Engineer: How does an antibody grip a surface where nonpolar side chains lie among acidic ones, whose charges are costly to bury? That is the problem posed by this ribosome-associated protein from the Terrabacteria group.

The target sequence is: MTETNAPDAQPLPIRDESIRLGQALKLASLVDDGAMARDVVTDGLVTVNGAVETRRGAQLHDGDVVEFAGEAFVVQAEQA

The starting antibody Fv is: VH: QVQLVQSGAEVKKPGSSVKVSCKASGYTFTGYYMHWVRQAPGQGLEWMGIIYAGKDFRYYNQRFKGRVTITADESTSTAYMELSSLRSEDTAVYYCARGYNNSFILAYWGQGTLVTVSS VL: DIVMTQTPLSLSVTPGQPASISCRSSQSLLNPLYRRSLHWYLQKPGQSPQLLIYKASNNFSGVPDRFSGSGSGTDFTLKISRVEAEDVGVYYCMQVRVSSSTFGQGTKLEIK

Analyst: Every structure here is a computed model of the complex, and every binding outcome is a prediction rather than a measurement. Numbering runs sequentially along each chain, without an antibody scheme. Each mutant is compared with the parent, meaning the best design so far.

Engineer: What does heavy-chain F104L do in CDR-H3?

Analyst: It is predicted to boost binding, and this mutant becomes the parent. Leucine rests against target Ala69, as phenylalanine does, while light-chain Arg36 gains contact with target Gln10 and a salt bridge to Glu71. The smaller side chain may let the partners settle closer.

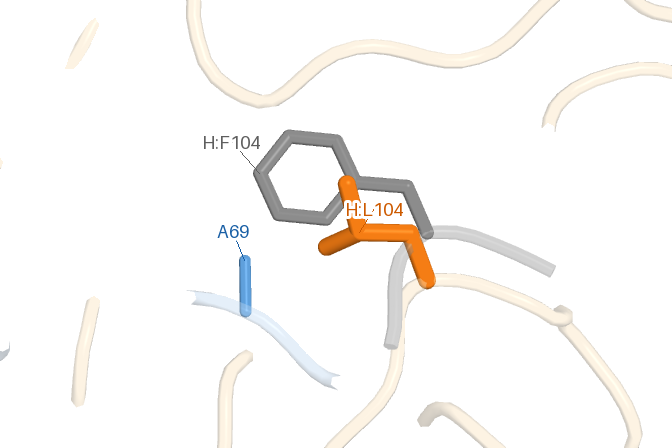
Heavy-chain F104L beside target Ala69, with the old side chain gray, the new one orange and the target's residues blue. In every panel, a dashed line is a polar contact in that particular model; the description keeps to bonds found in a majority of the models.

Engineer: And heavy-chain S103L, next door?

Analyst: Computed binding goes down sharply. Serine only grazes target Ala69 and Gly70, whereas leucine presses against Gly70, and heavy-chain Asn101 loses its packing against target Thr4. There is probably little room here.

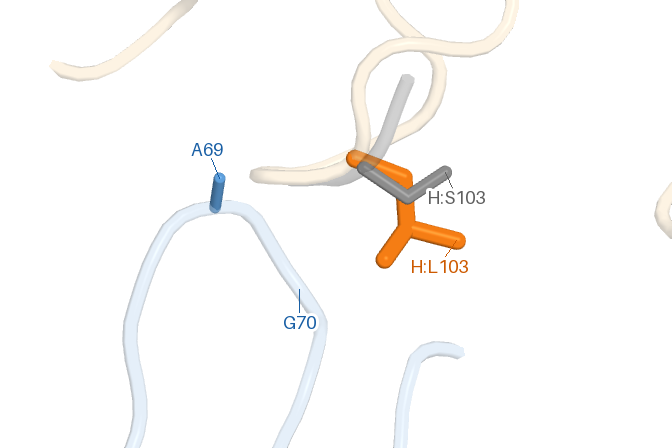
Heavy-chain S103L with target Ala69 and Gly70.

Engineer: What about heavy-chain K55N+N101R, in CDR-H2 and CDR-H3?

Analyst: It scores far below the parent. Originally, heavy-chain Lys55 skims target Asp43 and Gly44, and heavy-chain Asn101 hydrogen-bonds to target Glu3 and Thr4. The mutant cannot be placed reliably on the target, so its contacts offer no explanation.

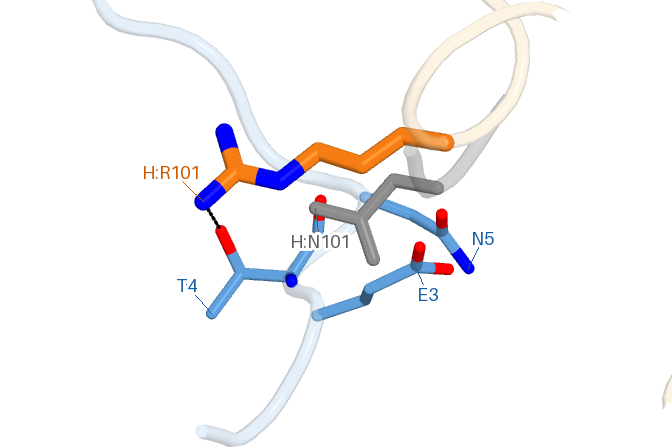
Heavy-chain N101R with target Glu3, Thr4 and Asn5.

Engineer: How does heavy-chain L104Y fare?

Analyst: It is expected to be a much weaker binder. Leucine's contact with target Ala69 gives way to an uncertain binding arrangement. Tyrosine's bulk and hydroxyl may both suit this small nonpolar spot poorly.

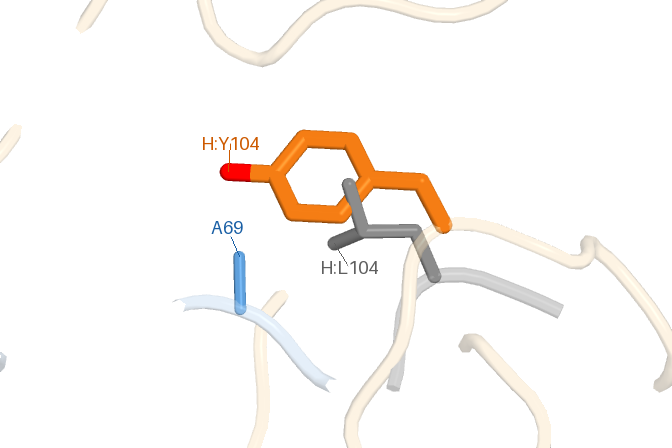
Heavy-chain L104Y with target Ala69.

Engineer: Take heavy-chain Y33R+Y52I+Y108K, spanning that chain's CDRs.

Analyst: The combination is predicted to diminish binding greatly. At heavy-chain 33, packing against target Ala69 becomes a hydrogen bond to its backbone, contact with Gly70 and a salt bridge to Glu71. Heavy-chain 52 moves from target Leu45 to Ala69, and heavy-chain 108 loses target Glu3. The antibody sits differently, and the new bonds apparently fail to compensate.

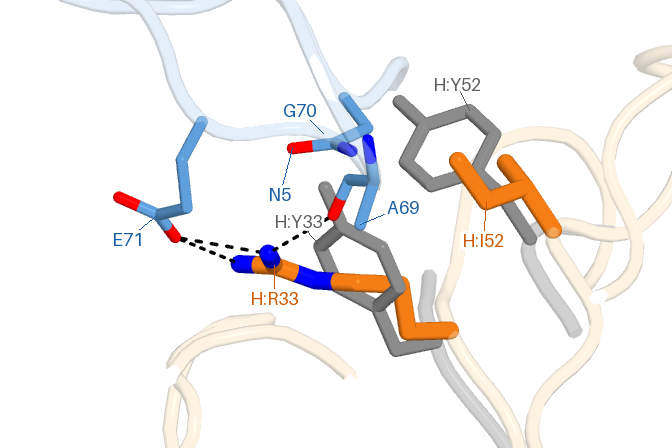
Heavy-chain Y33R+Y52I with target Asn5, Ala69, Gly70 and Glu71, the old binder overlaid on the new pose.

Engineer: What happens with light-chain V98F+S99M, in CDR-L3?

Analyst: Computed binding falls. Methionine takes over valine's contacts with target Met36 and Phe68, while the new phenylalanine lies against target Ser29, Val31 and Asp32. That aspartate loses both the serine's hydrogen bond and its salt bridge with light-chain Arg97, plausibly leaving its charge poorly satisfied.

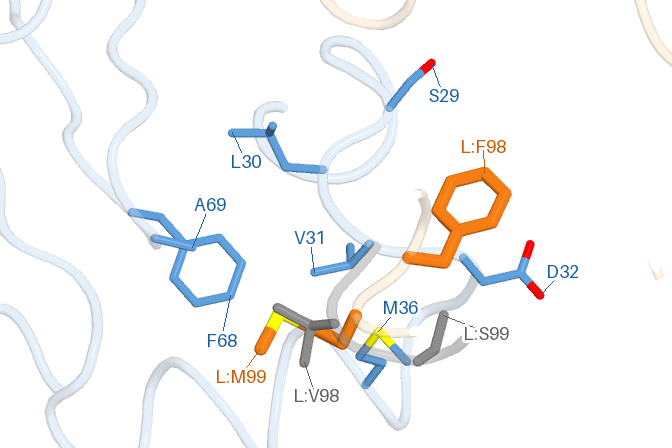
Light-chain V98F+S99M near target Asp32, Met36 and Phe68, the old binder overlaid on the new pose.

Engineer: And heavy-chain N101G + light-chain L33F, the latter in CDR-L1?

Analyst: This mutant scores above the parent and replaces it. Glycine gives up asparagine's hydrogen bonds to target Glu3 and Thr4. Phenylalanine keeps leucine's contacts with target Gln10 and Ala28 but not Leu30, and heavy-chain Phe57 gains target Asp43. These contacts don't readily explain the gain, and neither mutation is isolated.

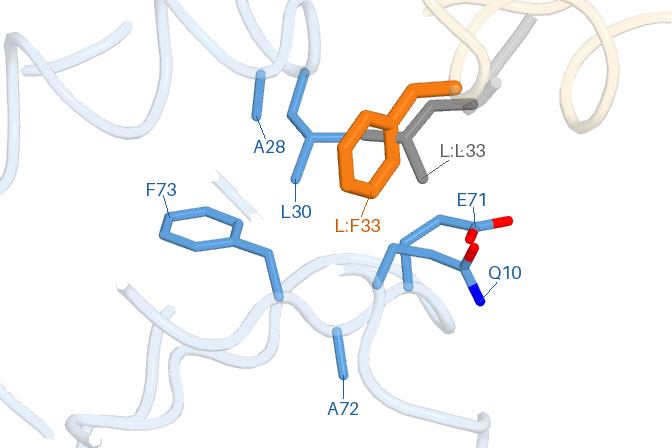
Light-chain L33F with target Gln10, Ala28, Leu30 and Glu71 to Phe73.

Engineer: What of heavy-chain Y33V+K55Y+F57Y?

Analyst: Predicted binding drops steeply. In the parent, heavy-chain Tyr33 meets target Ala69, while heavy-chain Lys55 and Phe57 share target Leu45, the ring also reaching Val40 and Asp43. The mutant has no dependable modeled placement, so the cause stays open.

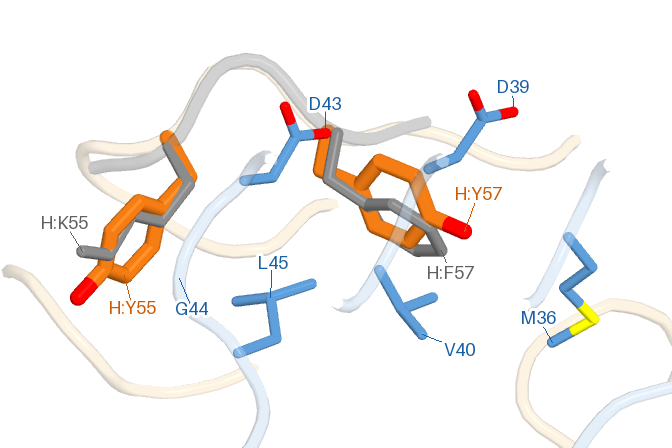
Heavy-chain K55Y+F57Y near target Met36, Val40, Asp43 and Leu45.

Engineer: How does heavy-chain L104S compare?

Analyst: It is expected to be a weaker binder. Serine hardly reaches target Ala69, and heavy-chain Lys55 and Phe57 lose target Leu45 and Asp43, respectively. With phenylalanine and tyrosine also trailing leucine, a medium-sized nonpolar side chain seems to fit best.

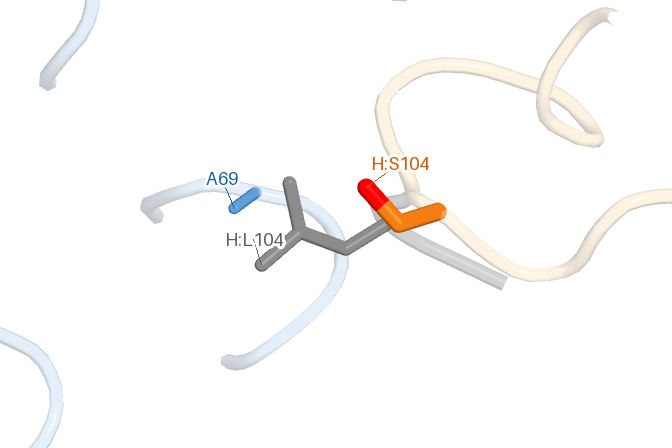
Heavy-chain L104S with target Ala69.

Engineer: And light-chain Y34E, in CDR-L1?

Analyst: Computed binding is essentially unchanged, so the parent stays. Glutamate hydrogen-bonds to target Ser29, which tyrosine only brushes, and heavy-chain Tyr108 gains packing against target Glu3. The cost of taking water from the new carboxylate may cancel these gains.

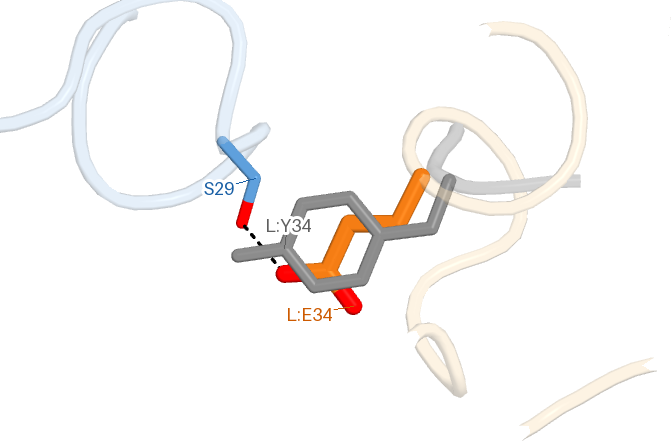
Light-chain Y34E with target Ser29.

Engineer: Consider heavy-chain K55P+N102G + light-chain V98P.

Analyst: That scores below the parent. Heavy-chain 55 keeps target Leu45 and adds Asp43, which heavy-chain Phe57 loses. Heavy-chain 102 retains its backbone bond to target Gly70, light-chain 98 still meets target Met36 and Phe68, and light-chain Phe33 gains target Glu71. The contacts explain little, though the prolines might strain their loops.

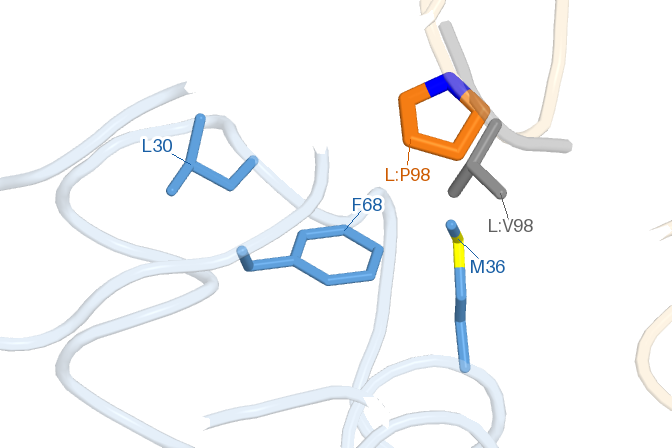
Light-chain V98P with target Leu30, Met36 and Phe68.

Engineer: What does heavy-chain L104F + light-chain F33S give?

Analyst: A large fall in computed binding. Heavy-chain 104 still touches target Ala69, but serine loses the light-chain ring's packing against target Gln10 and Ala28. Heavy-chain Lys55 also loses target Leu45, despite gains elsewhere. Both mutations may contribute, since phenylalanine at 104 already trails leucine on its own.

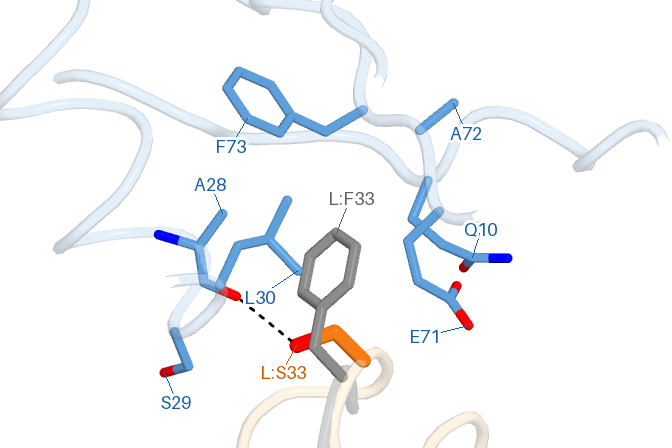
Light-chain F33S near target Gln10, Ala28, Ser29 and Leu30.

Engineer: And heavy-chain R98E + light-chain Y54N, in CDR-H3 and the framework?

Analyst: The pair is predicted to diminish binding. Target Glu3 loses its salt bridge with heavy-chain Arg98 and its hydrogen bond with heavy-chain Tyr108. Light-chain 54 makes no lasting target contact either way, so the charge reversal is the likelier cause, though it is not isolated.

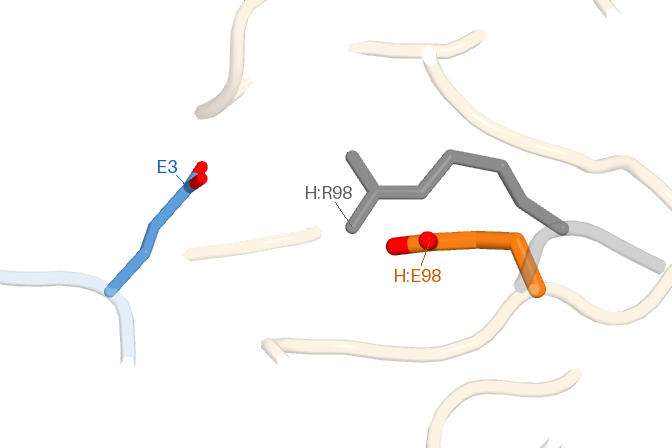
Heavy-chain R98E with target Glu3.

Engineer: How about heavy-chain Y33F+N102G + light-chain P32I?

Analyst: Computed binding goes up, making this the parent. Without the hydroxyl, heavy-chain Phe33 meets target Leu45 as well as Ala69. Glycine loses asparagine's backbone bond to target Gly70, and isoleucine in CDR-L1 grazes target Gln10, where proline has no stable contact. Light-chain Phe33 and heavy-chain Tyr108 gain packing against target Glu71 and Glu3, respectively. Better nonpolar fit is plausible, but the credit belongs to the set.

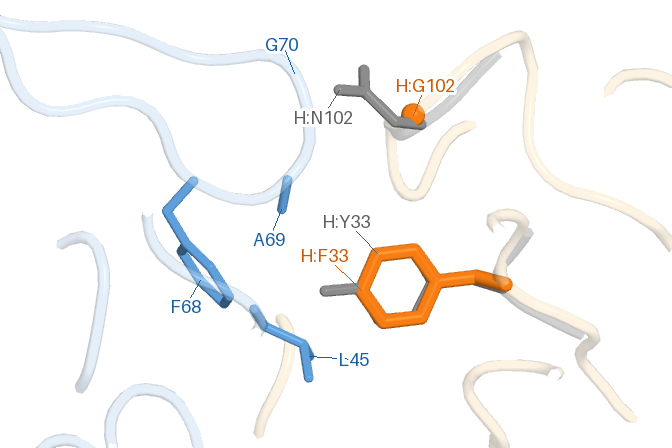
Heavy-chain Y33F+N102G with target Leu45, Phe68, Ala69 and Gly70.

Engineer: What follows from heavy-chain L104W + light-chain N31F+S99Y?

Analyst: It scores far below the parent. Tryptophan keeps target Ala69, and light-chain 31 extends from target Ser29 to Leu30. Tyrosine still meets target Met36 but lies against Asp32 without serine's hydrogen bond. The antibody shifts and heavy-chain Phe57 loses target Asp43, suggesting too much added bulk.

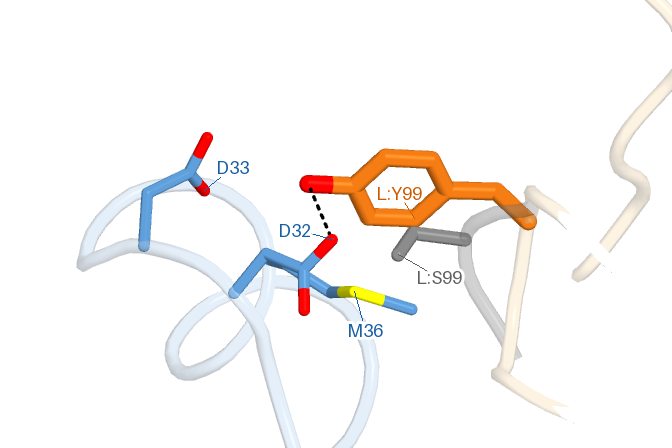
Light-chain S99Y with target Asp32, Asp33 and Met36.

Engineer: And heavy-chain Y100S + light-chain R36L?

Analyst: This is expected to be a weaker binder. Serine trades tyrosine's packing against target Glu3 for hydrogen bonds to Glu3 and Thr4, and other contacts form nearby. However, heavy-chain Tyr108 loses its hydrogen bond to target Glu3, and leucine touches target Glu71 without arginine's salt bridge. Those losses may outweigh the additions.

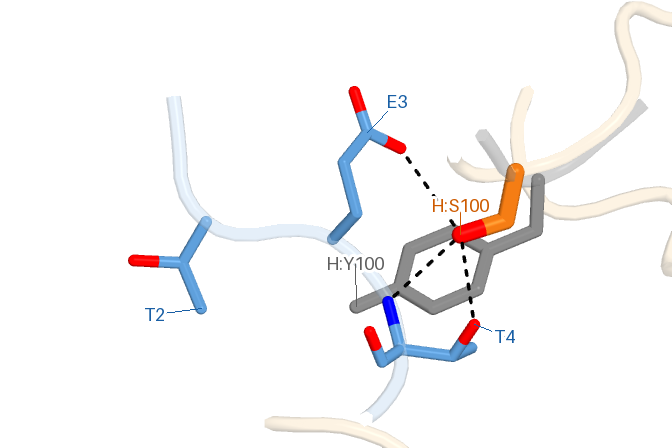
Heavy-chain Y100S with target Thr2, Glu3 and Thr4.

Engineer: Where does heavy-chain F57Y+S103W land?

Analyst: Far below the parent in predicted binding. Heavy-chain Phe57 originally covers target Met36, Val40, Asp43 and Leu45, while heavy-chain Ser103 skims target Ala69 and Gly70. The mutant's placement is too uncertain to interpret, although crowding at 103 would agree with S103L.

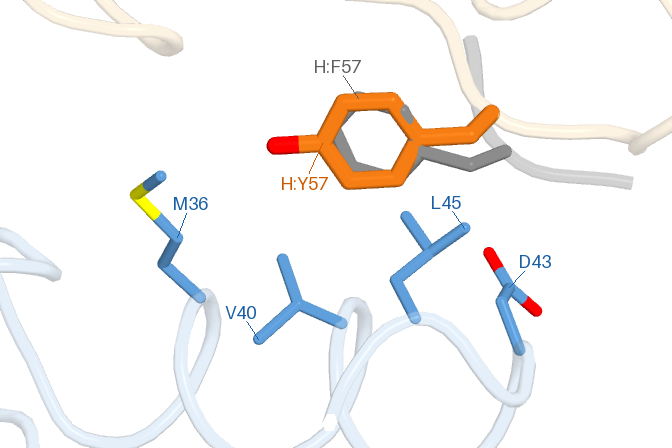
Heavy-chain F57Y with target Met36, Val40, Asp43 and Leu45.

Engineer: What about heavy-chain K55D + light-chain I32P?

Analyst: Computed binding goes down greatly. Lysine's contact with target Leu45 gives way to an aspartate close to target Asp43, where like charges probably repel. Proline loses isoleucine's faint contact with target Gln10. Heavy-chain Phe57 also loses target Asp43, and light-chain Phe33 loses target Leu30 and Glu71, so either mutation could matter.

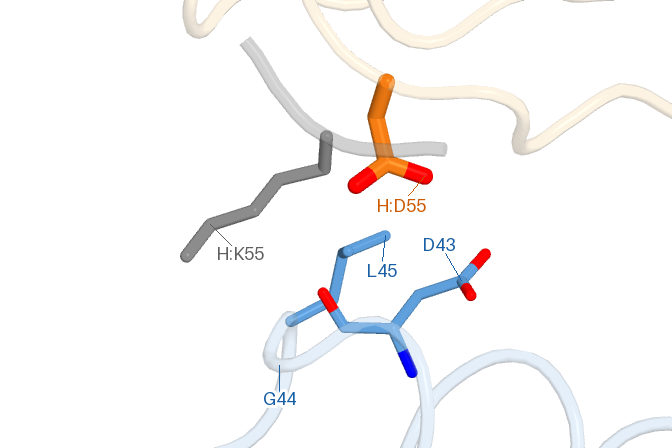
Heavy-chain K55D with target Asp43, Gly44 and Leu45.

Engineer: Which design ranks highest overall?

Analyst: The one carrying heavy-chain Y33F+N101G+N102G+F104L and light-chain P32I+L33F. It is expected to be a far stronger binder than the start, and its interface is modeled with confidence.

Its sequence is: VH: QVQLVQSGAEVKKPGSSVKVSCKASGYTFTGYFMHWVRQAPGQGLEWMGIIYAGKDFRYYNQRFKGRVTITADESTSTAYMELSSLRSEDTAVYYCARGYGGSLILAYWGQGTLVTVSS VL: DIVMTQTPLSLSVTPGQPASISCRSSQSLLNIFYRRSLHWYLQKPGQSPQLLIYKASNNFSGVPDRFSGSGSGTDFTLKISRVEAEDVGVYYCMQVRVSSSTFGQGTKLEIK

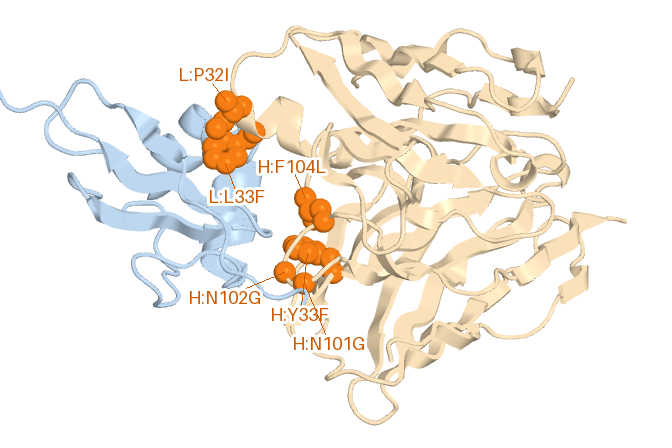
The whole final complex, with the target pale blue, the binder pale orange and side chains that differ from the start as orange spheres.

Engineer: So what does this target want from a binder?

Analyst: The predictions favor fitted nonpolar contacts alongside partners for the target's acids. Heavy-chain Phe33, Tyr52, Lys55, Phe57 and Tyr59 together cover the target's Met36, Val40 and Leu45 patch. Light-chain Val98 meets target Met36 and Phe68, and light-chain Phe33 spreads its ring across target Gln10, Ala28, Leu30 and Glu71 to Phe73. The clearest preferences, from single mutations, are a medium aliphatic leucine at heavy-chain 104, against target Ala69, and small serine over leucine at heavy-chain 103.

Among the acids, target Glu3 pairs with heavy-chain Arg98 and Tyr108, with heavy-chain Tyr100 alongside. Target Asp32 pairs with light-chain Arg97 and Ser99, and target Glu71 with light-chain Arg36 and Lys55. The predictions favor keeping these positive charges and hydrogen-bond donors, and avoiding bulk at heavy-chain 103 and aromatics or serine at 104. Less directly, the combined mutants argue against acids at heavy-chain 55 and 98, and against large side chains at light-chain 98 and 99.